A protein that binds a helical surface has to trade water for a close fit. Nonpolar side chains gain from being covered, while charged and polar ones need new partners if they are buried, and a helix offers few free backbone groups to help. Here that problem is posed by the TnpV protein from Bacillota, and the binder is a 114-residue nanobody. None of these binders has been made or assayed, so every structure and binding effect is a computed prediction.

Target sequence: MKRKTKKINNHYVVDEIINHDENGYSGEAIELLAKFENYYEDLVSRQEAIIKEMDKLKAENKTNTVKFKQLFANKLNNSANLLILKQFGIH

Starting nanobody: QVQLQESGGGLVQAGGSLRLSCAASGSISGVNLIGWYRQAPGKQREFVAISIEGEIEYAGSVKGRFTISRDNAKNTVYLQMNSLEPEDTAVYYCNVLKNAQFYWGQGTQVTVSA

Modelled complex:
Amino acid sequence: MKRKTKKINNHYVVDEIINHDENGYSGEAIELLAKFENYYEDLVSRQEAIIKEMDKLKAENKTNTVKFKQLFANKLNNSANLLILKQFGIH
Amino acid sequence: QVQLQESGGGLVQAGGSLRLSCAASGSISGVNLIGWYRQAPGKQREFVAISIEGEIEYAGSVKGRFTISRDNAKNTVYLQMNSLEPEDTAVYYCNVLKNAQFYWGQGTQVTVSA
Repeated sequence: MKRKTKKINNHYVVDEIINHDENGYSGEAIELLAKFENYYEDLVSRQEAIIKEMDKLKAENKTNTVKFKQLFANKLNNSANLLILKQFGIH
Repeated sequence: QVQLQESGGGLVQAGGSLRLSCAASGSISGVNLIGWYRQAPGKQREFVAISIEGEIEYAGSVKGRFTISRDNAKNTVYLQMNSLEPEDTAVYYCNVLKNAQFYWGQGTQVTVSA
């Protein structure tokens, strides 16, 4: 992956052509940003689904099952990714 | 860099209690992911208790008997273990996520006799 931004005077700029038309701005840097946004939204959505399924198993008293343990591990994994992103100011 | 050291393990009879401590070399006040794990001989390491942004999850086998907590002023994480059973015998480890990295302690032995 090639870096699309560089730091100038305490903020970042794109060093590549950005096109502008009636629909907005476009370019390779914009496409890359959208991929990061899609990843972040997918991670949040998956975490919500995991929590909901874990809550169902808790209500059914099924927390000592292979399924619950797998959900627990997946929740931990996704939470770590979200917390790491938060350390970079992505939240 | 964070160094973690567990203590408070030992030999206890079934039905007894122990409190494990996990001392950190630096501040944990901003740490949002802390956990306790255990590994019995010949088994894989398993989750015991984890706190993620203040929300706590327990393994089903320890729920209602074990409690995770922290004291930010002492830079210490705790695991209170009540109603101990021989099946709780294991090396117990703590971990934290800080500065985008996981740090682990070296473990403390807990042995529960019948």

Residues are numbered sequentially along each chain, not by an antibody scheme. All mutations are in the nanobody, and each variant is built on and compared with the reference, the best design so far. The first reference is the starting nanobody, which cannot be placed on the target with confidence.

## Variant 1

I50V+I52Y+E57L shortens one CDR2 side chain, makes another aromatic and removes a negative charge. None of the old residues has a known partner. The complex with this variant is predicted to be looser than with the reference. Its placement is also uncertain, so no contacts explain the loss.

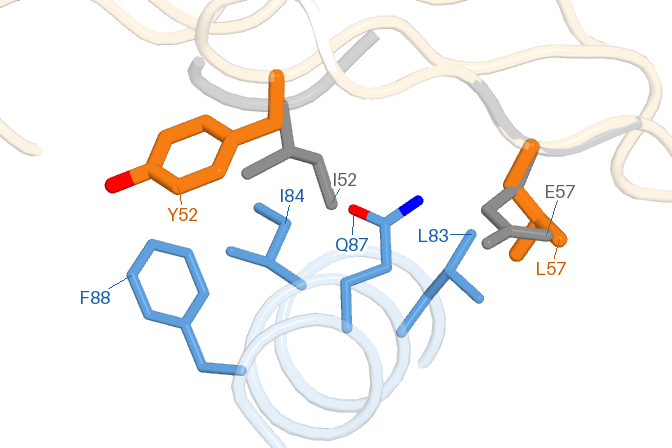
E57L and I52Y near target L83, I84, Q87 and F88, with the old binder laid onto the new pose; in close-ups, old side chains are gray, new ones orange and target residues blue. In every panel, a dashed line is a polar contact in that particular model; the text goes by what most predictions agree on, which may be fewer bonds.

## Variant 2

I34A+K98Y+A100L trims a CDR1 residue and makes CDR3 more hydrophobic, at positions with no established contacts. The variant is predicted to bind less avidly than the reference. The added nonpolar surface does not produce a definite binding mode, and the three effects cannot be separated.

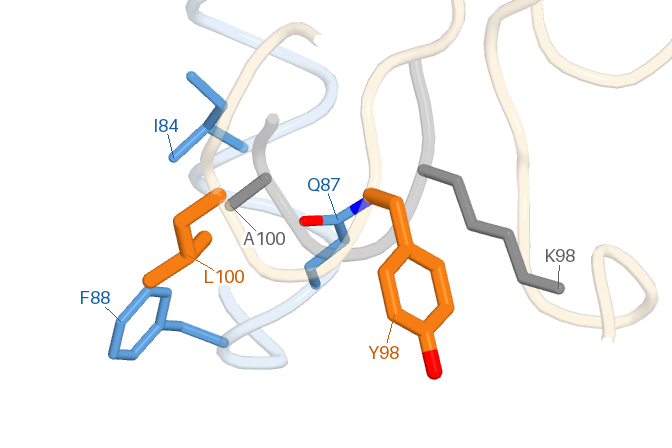
A100L and K98Y near target I84, Q87 and F88.

## Variant 3

E55I+A59Q+L97S swaps an acid for a branched hydrocarbon and adds an amide in CDR2, and puts a small hydroxyl side chain in CDR3. What the old residues touch is unknown. For this binder, the combination is expected to hinder binding. No dependable structure emerges to show why.

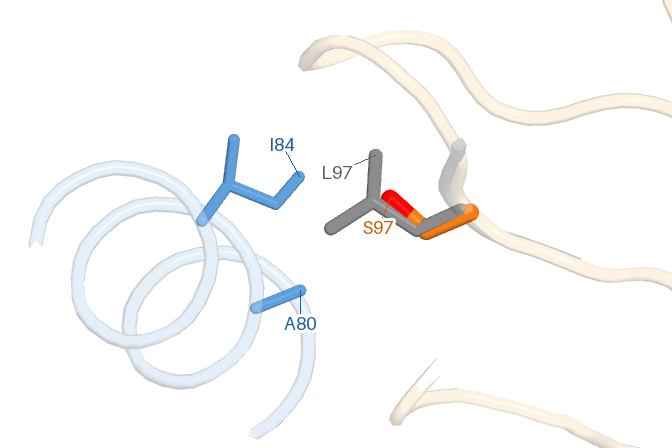
L97S near target A80 and I84, with the old binder laid onto the new pose.

## Variant 4

G30S+E53N+A100L changes one residue in each loop, again with no contacts to go on: a flexible glycine gains a side chain, an acid becomes an amide and an alanine grows. Against the target, the variant shows a computed loss in affinity. It too remains unplaced. Leucine at 100 has now appeared in two losing variants, though never alone.

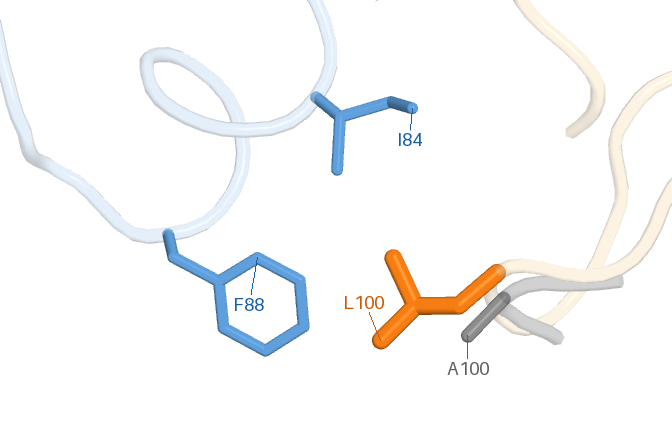
A100L near target I84 and F88, with the old binder laid onto the new pose.

## Variant 5

L33R replaces a CDR1 leucine, whose partners are undefined, with a long cationic side chain. The modelled complex is looser than that of the reference. There is no reliable geometry to inspect, but this single mutation suggests that position 33 prefers a hydrocarbon to a charge.

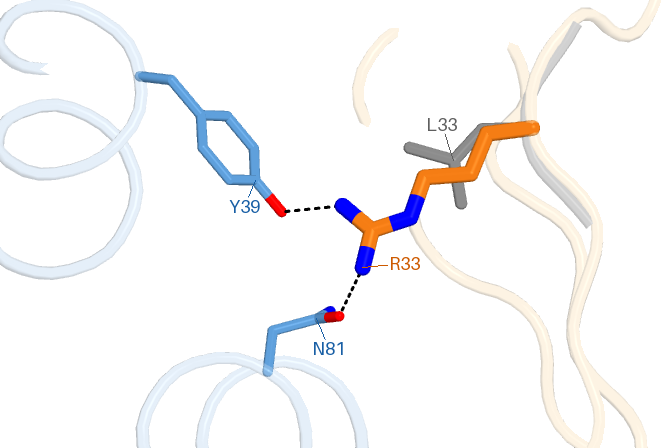
L33R near target Y39 and N81, with the old binder laid onto the new pose.

## Variant 6

L33M+I52S+E57V puts a flexible methionine in CDR1, and in CDR2 makes a nonpolar residue polar and a charged one nonpolar. None of the three has assigned contacts. The variant is expected to bind less avidly than the reference. Its orientation stays unresolved, leaving the cause open.

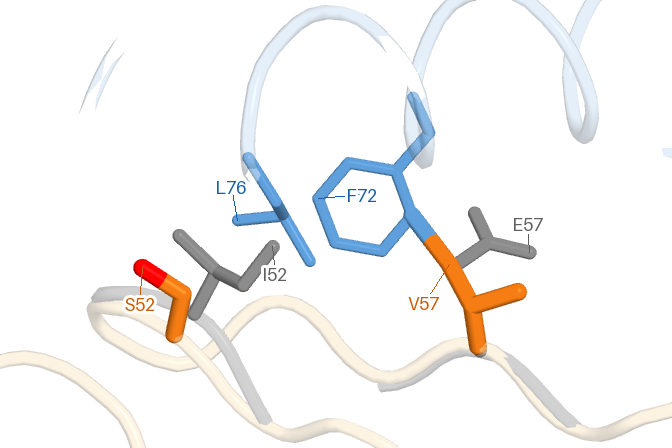
E57V and I52S near target F72 and L76, with the old binder laid onto the new pose.

## Variant 7

N32I+I50N+E53W moves an amide from CDR1 to CDR2 in exchange for isoleucine, and replaces an acid with a bulky indole. The old side chains have no identified partners. The set is predicted to hinder binding. Even with a large aromatic added, the nanobody finds no convincing position.

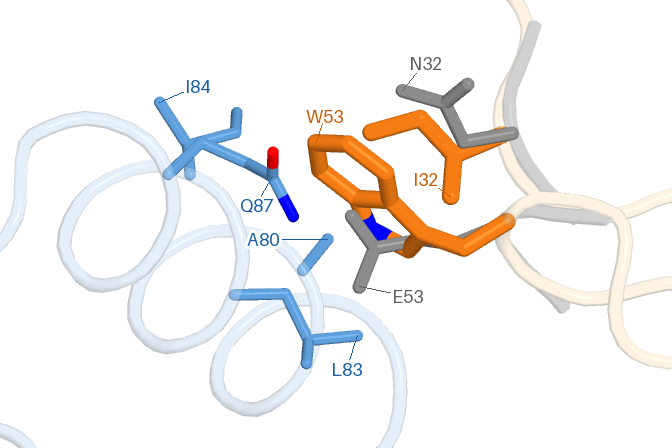
E53W and N32I near target A80, L83, I84 and Q87, with the old binder laid onto the new pose.

## Variant 8

N32M+I50V+A100F places methionine in CDR1, valine in CDR2 and phenylalanine in CDR3, all at positions without known contacts. The result is a predicted gain in affinity, and this variant becomes the reference.

A defined interface now appears. Nanobody M32 rests against target L83, V50 meets target F72, and F100 lies across target I84, Q87 and F88. These target residues are all helical and mostly nonpolar, so burying them under nonpolar side chains plausibly anchors the binder. The comparison does not apportion credit among the three mutations.

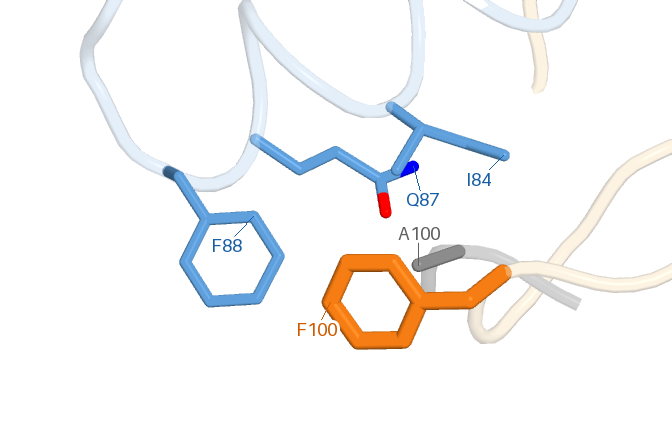
A100F with target I84, Q87 and F88.

## Variant 9

M32I alters the residue that touches target L83, keeping it hydrophobic but adding a branch beside the backbone. The complex is predicted to be far looser than with the reference, and the defined binding mode disappears. Hydrophobicity alone is evidently not enough here. Methionine's longer, flexible chain may reach L83 in a way that neither isoleucine nor the original asparagine can. M32 stays.

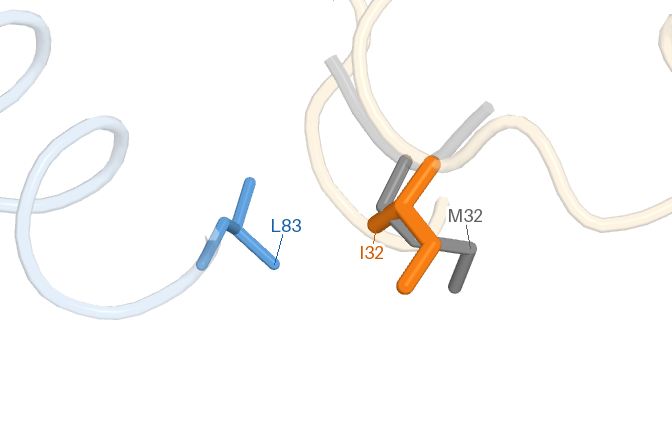
M32I with target L83.

## Variant 10

L33I exchanges one isomer for another at a position contacting target L76 and L83. The variant is predicted to bind far more avidly than the reference, and takes its place.

I33 keeps both partners and adds target S79 and A80. Elsewhere, nanobody E57 gains contact with target F68, while the salt bridge from nanobody E53 to target K86 and the contact of nanobody L97 with target L83 drop out. The small target residues at 79 and 80 probably leave a hollow between the two leucines that suits isoleucine's shape. A snug nonpolar fit there would also be a poor home for the arginine tried earlier.

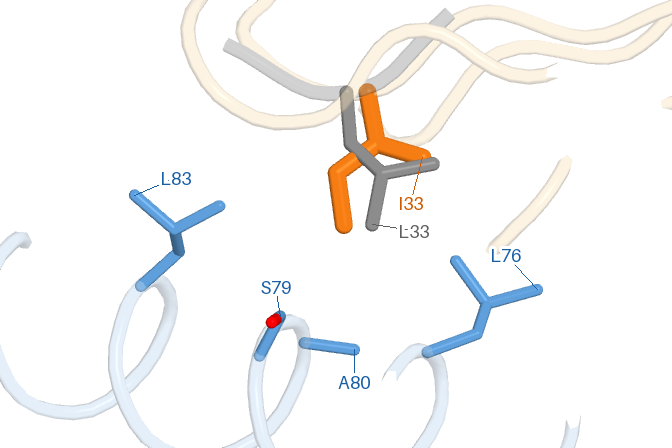
L33I with target L76, S79, A80 and L83.

## Variant 11

I33N+I52V+E55S changes the residue covering target L76, S79, A80 and L83, and shortens I52, which meets target F72, L76 and S79. E55 only grazes target K75. For this binder, the combination is expected to hinder binding severely, and the model no longer settles on an interface. An amide amid leucines and a shorter side chain at 52 could both weaken the central packing, though neither is tested alone.

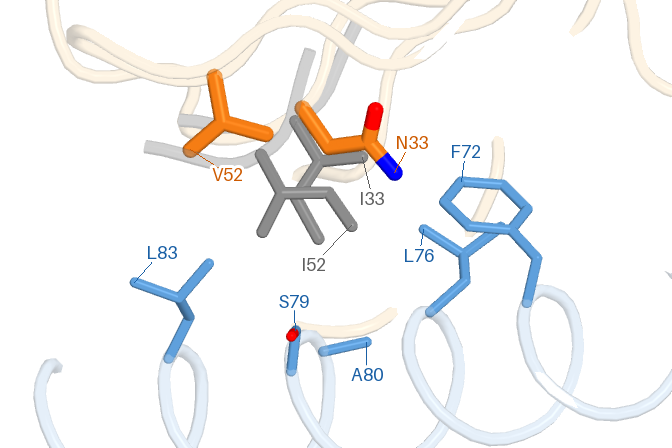
I33N and I52V near target F72, L76, S79, A80 and L83, with the variant laid onto the earlier design's pose.

## Variant 12

I52Y+L97G+F100L enlarges the residue facing target F72, L76 and S79, deletes the side chain touching target A80, and removes the ring lying on target I84, Q87 and F88. The computed result is a large loss in affinity, with no trustworthy placement. Tyrosine may crowd the helix while the two smaller CDR3 residues leave it uncovered. Any of these could be responsible.

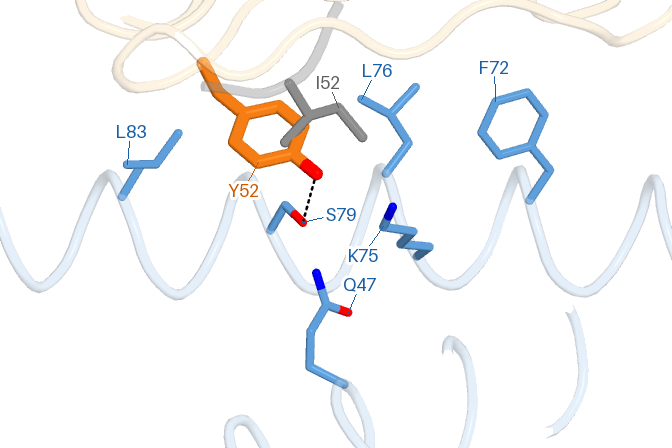
I52Y near target Q47, F72, K75, L76, S79 and L83.

## Variant 13

L97F+K98Y+Q101R puts two aromatics into CDR3 and shifts its positive charge along the loop. L97 touches only target A80, and K98 and Q101 have no persistent partners. The modelled complex is tighter than that of the reference, so all three mutations are carried forward.

F97 reaches target A80, L83 and I84, and nanobody F102 now meets target L76. Y98 and R101 make no lasting contact with the target. The broader ring at 97 is the most direct explanation, but the other two mutations could help by shaping the loop.

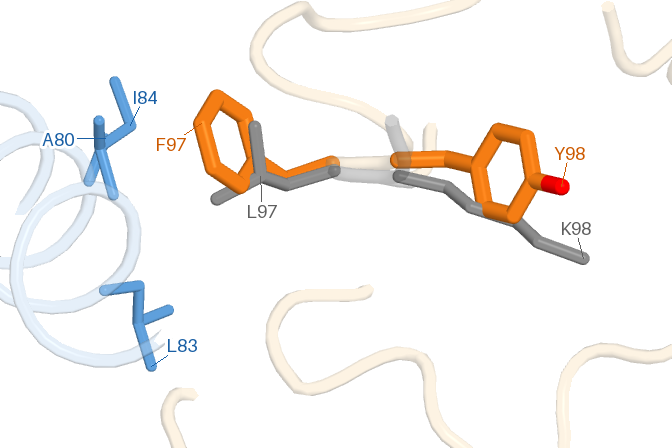
L97F and K98Y with target A80, L83 and I84.

## Variant 14

I52L+E53T+F97R changes three contacting residues. I52 lies against target F72, L76 and S79, and F97 covers target A80, L83 and I84. E53 touches target L83 and, in the current reference, again pairs with target K86. The variant is predicted to bind far less avidly than the reference, and its orientation becomes uncertain. Losing an ion pair and bringing a charge onto a nonpolar patch are both plausible costs, as is the altered branching at 52.

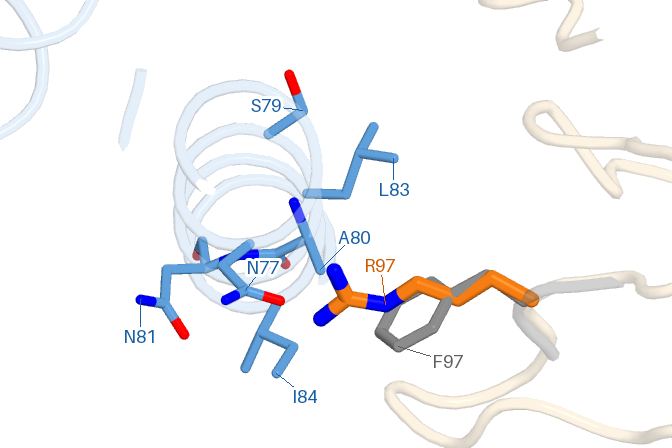
F97R near target N77, S79, A80, N81, L83 and I84, with the variant laid onto the earlier design's pose.

## Variant 15

V50G+I52L+F97M alters two residues that share target F72, along with the ring over target A80, L83 and I84. No charge is involved. The mutations are predicted to hinder binding greatly, and no clear interface survives. Glycine may leave a gap beside F72, and leucine and methionine may not reproduce the shapes they replace. I52L appears in this loss and the previous one, but its own share is unknown.

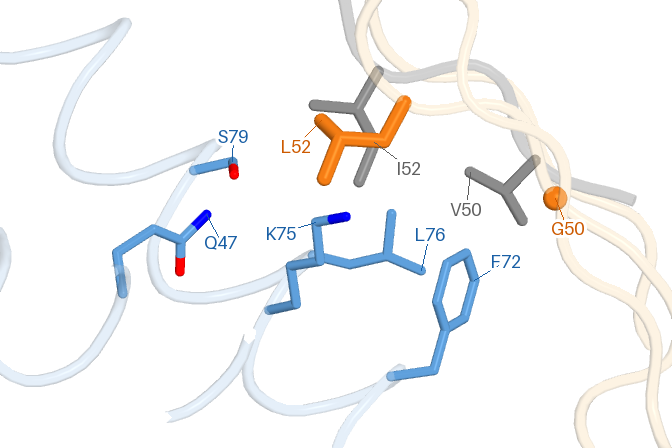
I52L and V50G near target Q47, F72, K75, L76 and S79.

## Variant 16

I33G+F97K+F100L replaces three side chains that together cover the target helix from L76 to F88. The variant shows a large predicted loss in affinity and cannot be positioned reliably. Glycine would empty the hollow at 33, lysine would bring charge to a hydrocarbon surface, and leucine offers less area than a ring. These likely costs cannot be disentangled, and the reference stands.

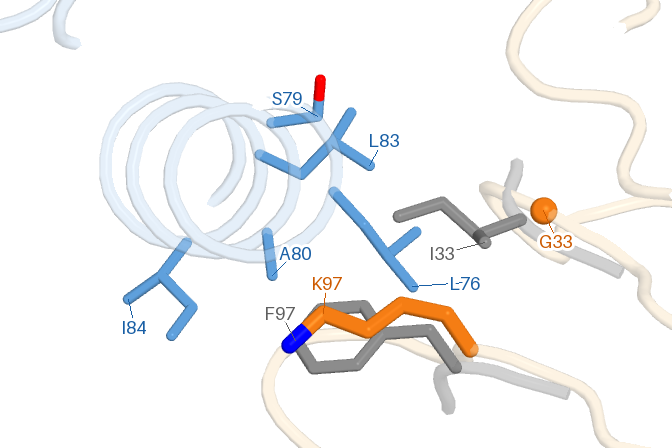
F97K and I33G near target L76, S79, A80, L83 and I84, with the variant laid onto the earlier design's pose.

## What the target asks for

The best design is variant 13, carrying N32M+L33I+I50V+L97F+K98Y+A100F+Q101R. It is predicted to bind far better than the starting nanobody, with moderate confidence in the modelled interface.

Final nanobody: QVQLQESGGGLVQAGGSLRLSCAASGSISGVMIIGWYRQAPGKQREFVAVSIEGEIEYAGSVKGRFTISRDNAKNTVYLQMNSLEPEDTAVYYCNVFYNFRFYWGQGTQVTVSA

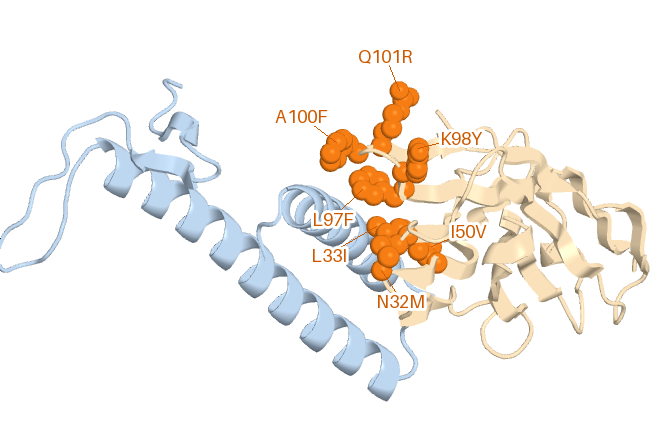
The whole final complex, with the target pale blue, the binder pale orange and side chains that differ from the start as orange spheres.

The predictions favor close nonpolar coverage of the helical stripe formed by target F72, L76, A80, L83, I84 and F88. The firmest evidence comes from single mutations in CDR1: flexible methionine at 32 against target L83, and branched isoleucine at 33 over target L76, S79, A80 and L83. With less direct support, they favor aliphatic V50 and I52 near target F72, and aromatic F97 and F100 around target I84. Nanobody F47 and F102 add rings against target F72 and L76, respectively.

Charges sit around this core, where nanobody E46, E53 and E57 pair with target K69, K86 and K58, in that order. E57 also lies against target M54, F68 and F72. None of these salt bridges is tested in isolation.

The predictions argue against charged or polar side chains at 33 and 97, against shrinking the core residues, and against replacing I52, although most of that evidence comes from combined mutations. They also warn against treating hydrophobic residues as interchangeable: isoleucine is strongly favored over leucine at 33 and strongly disfavored relative to methionine at 32.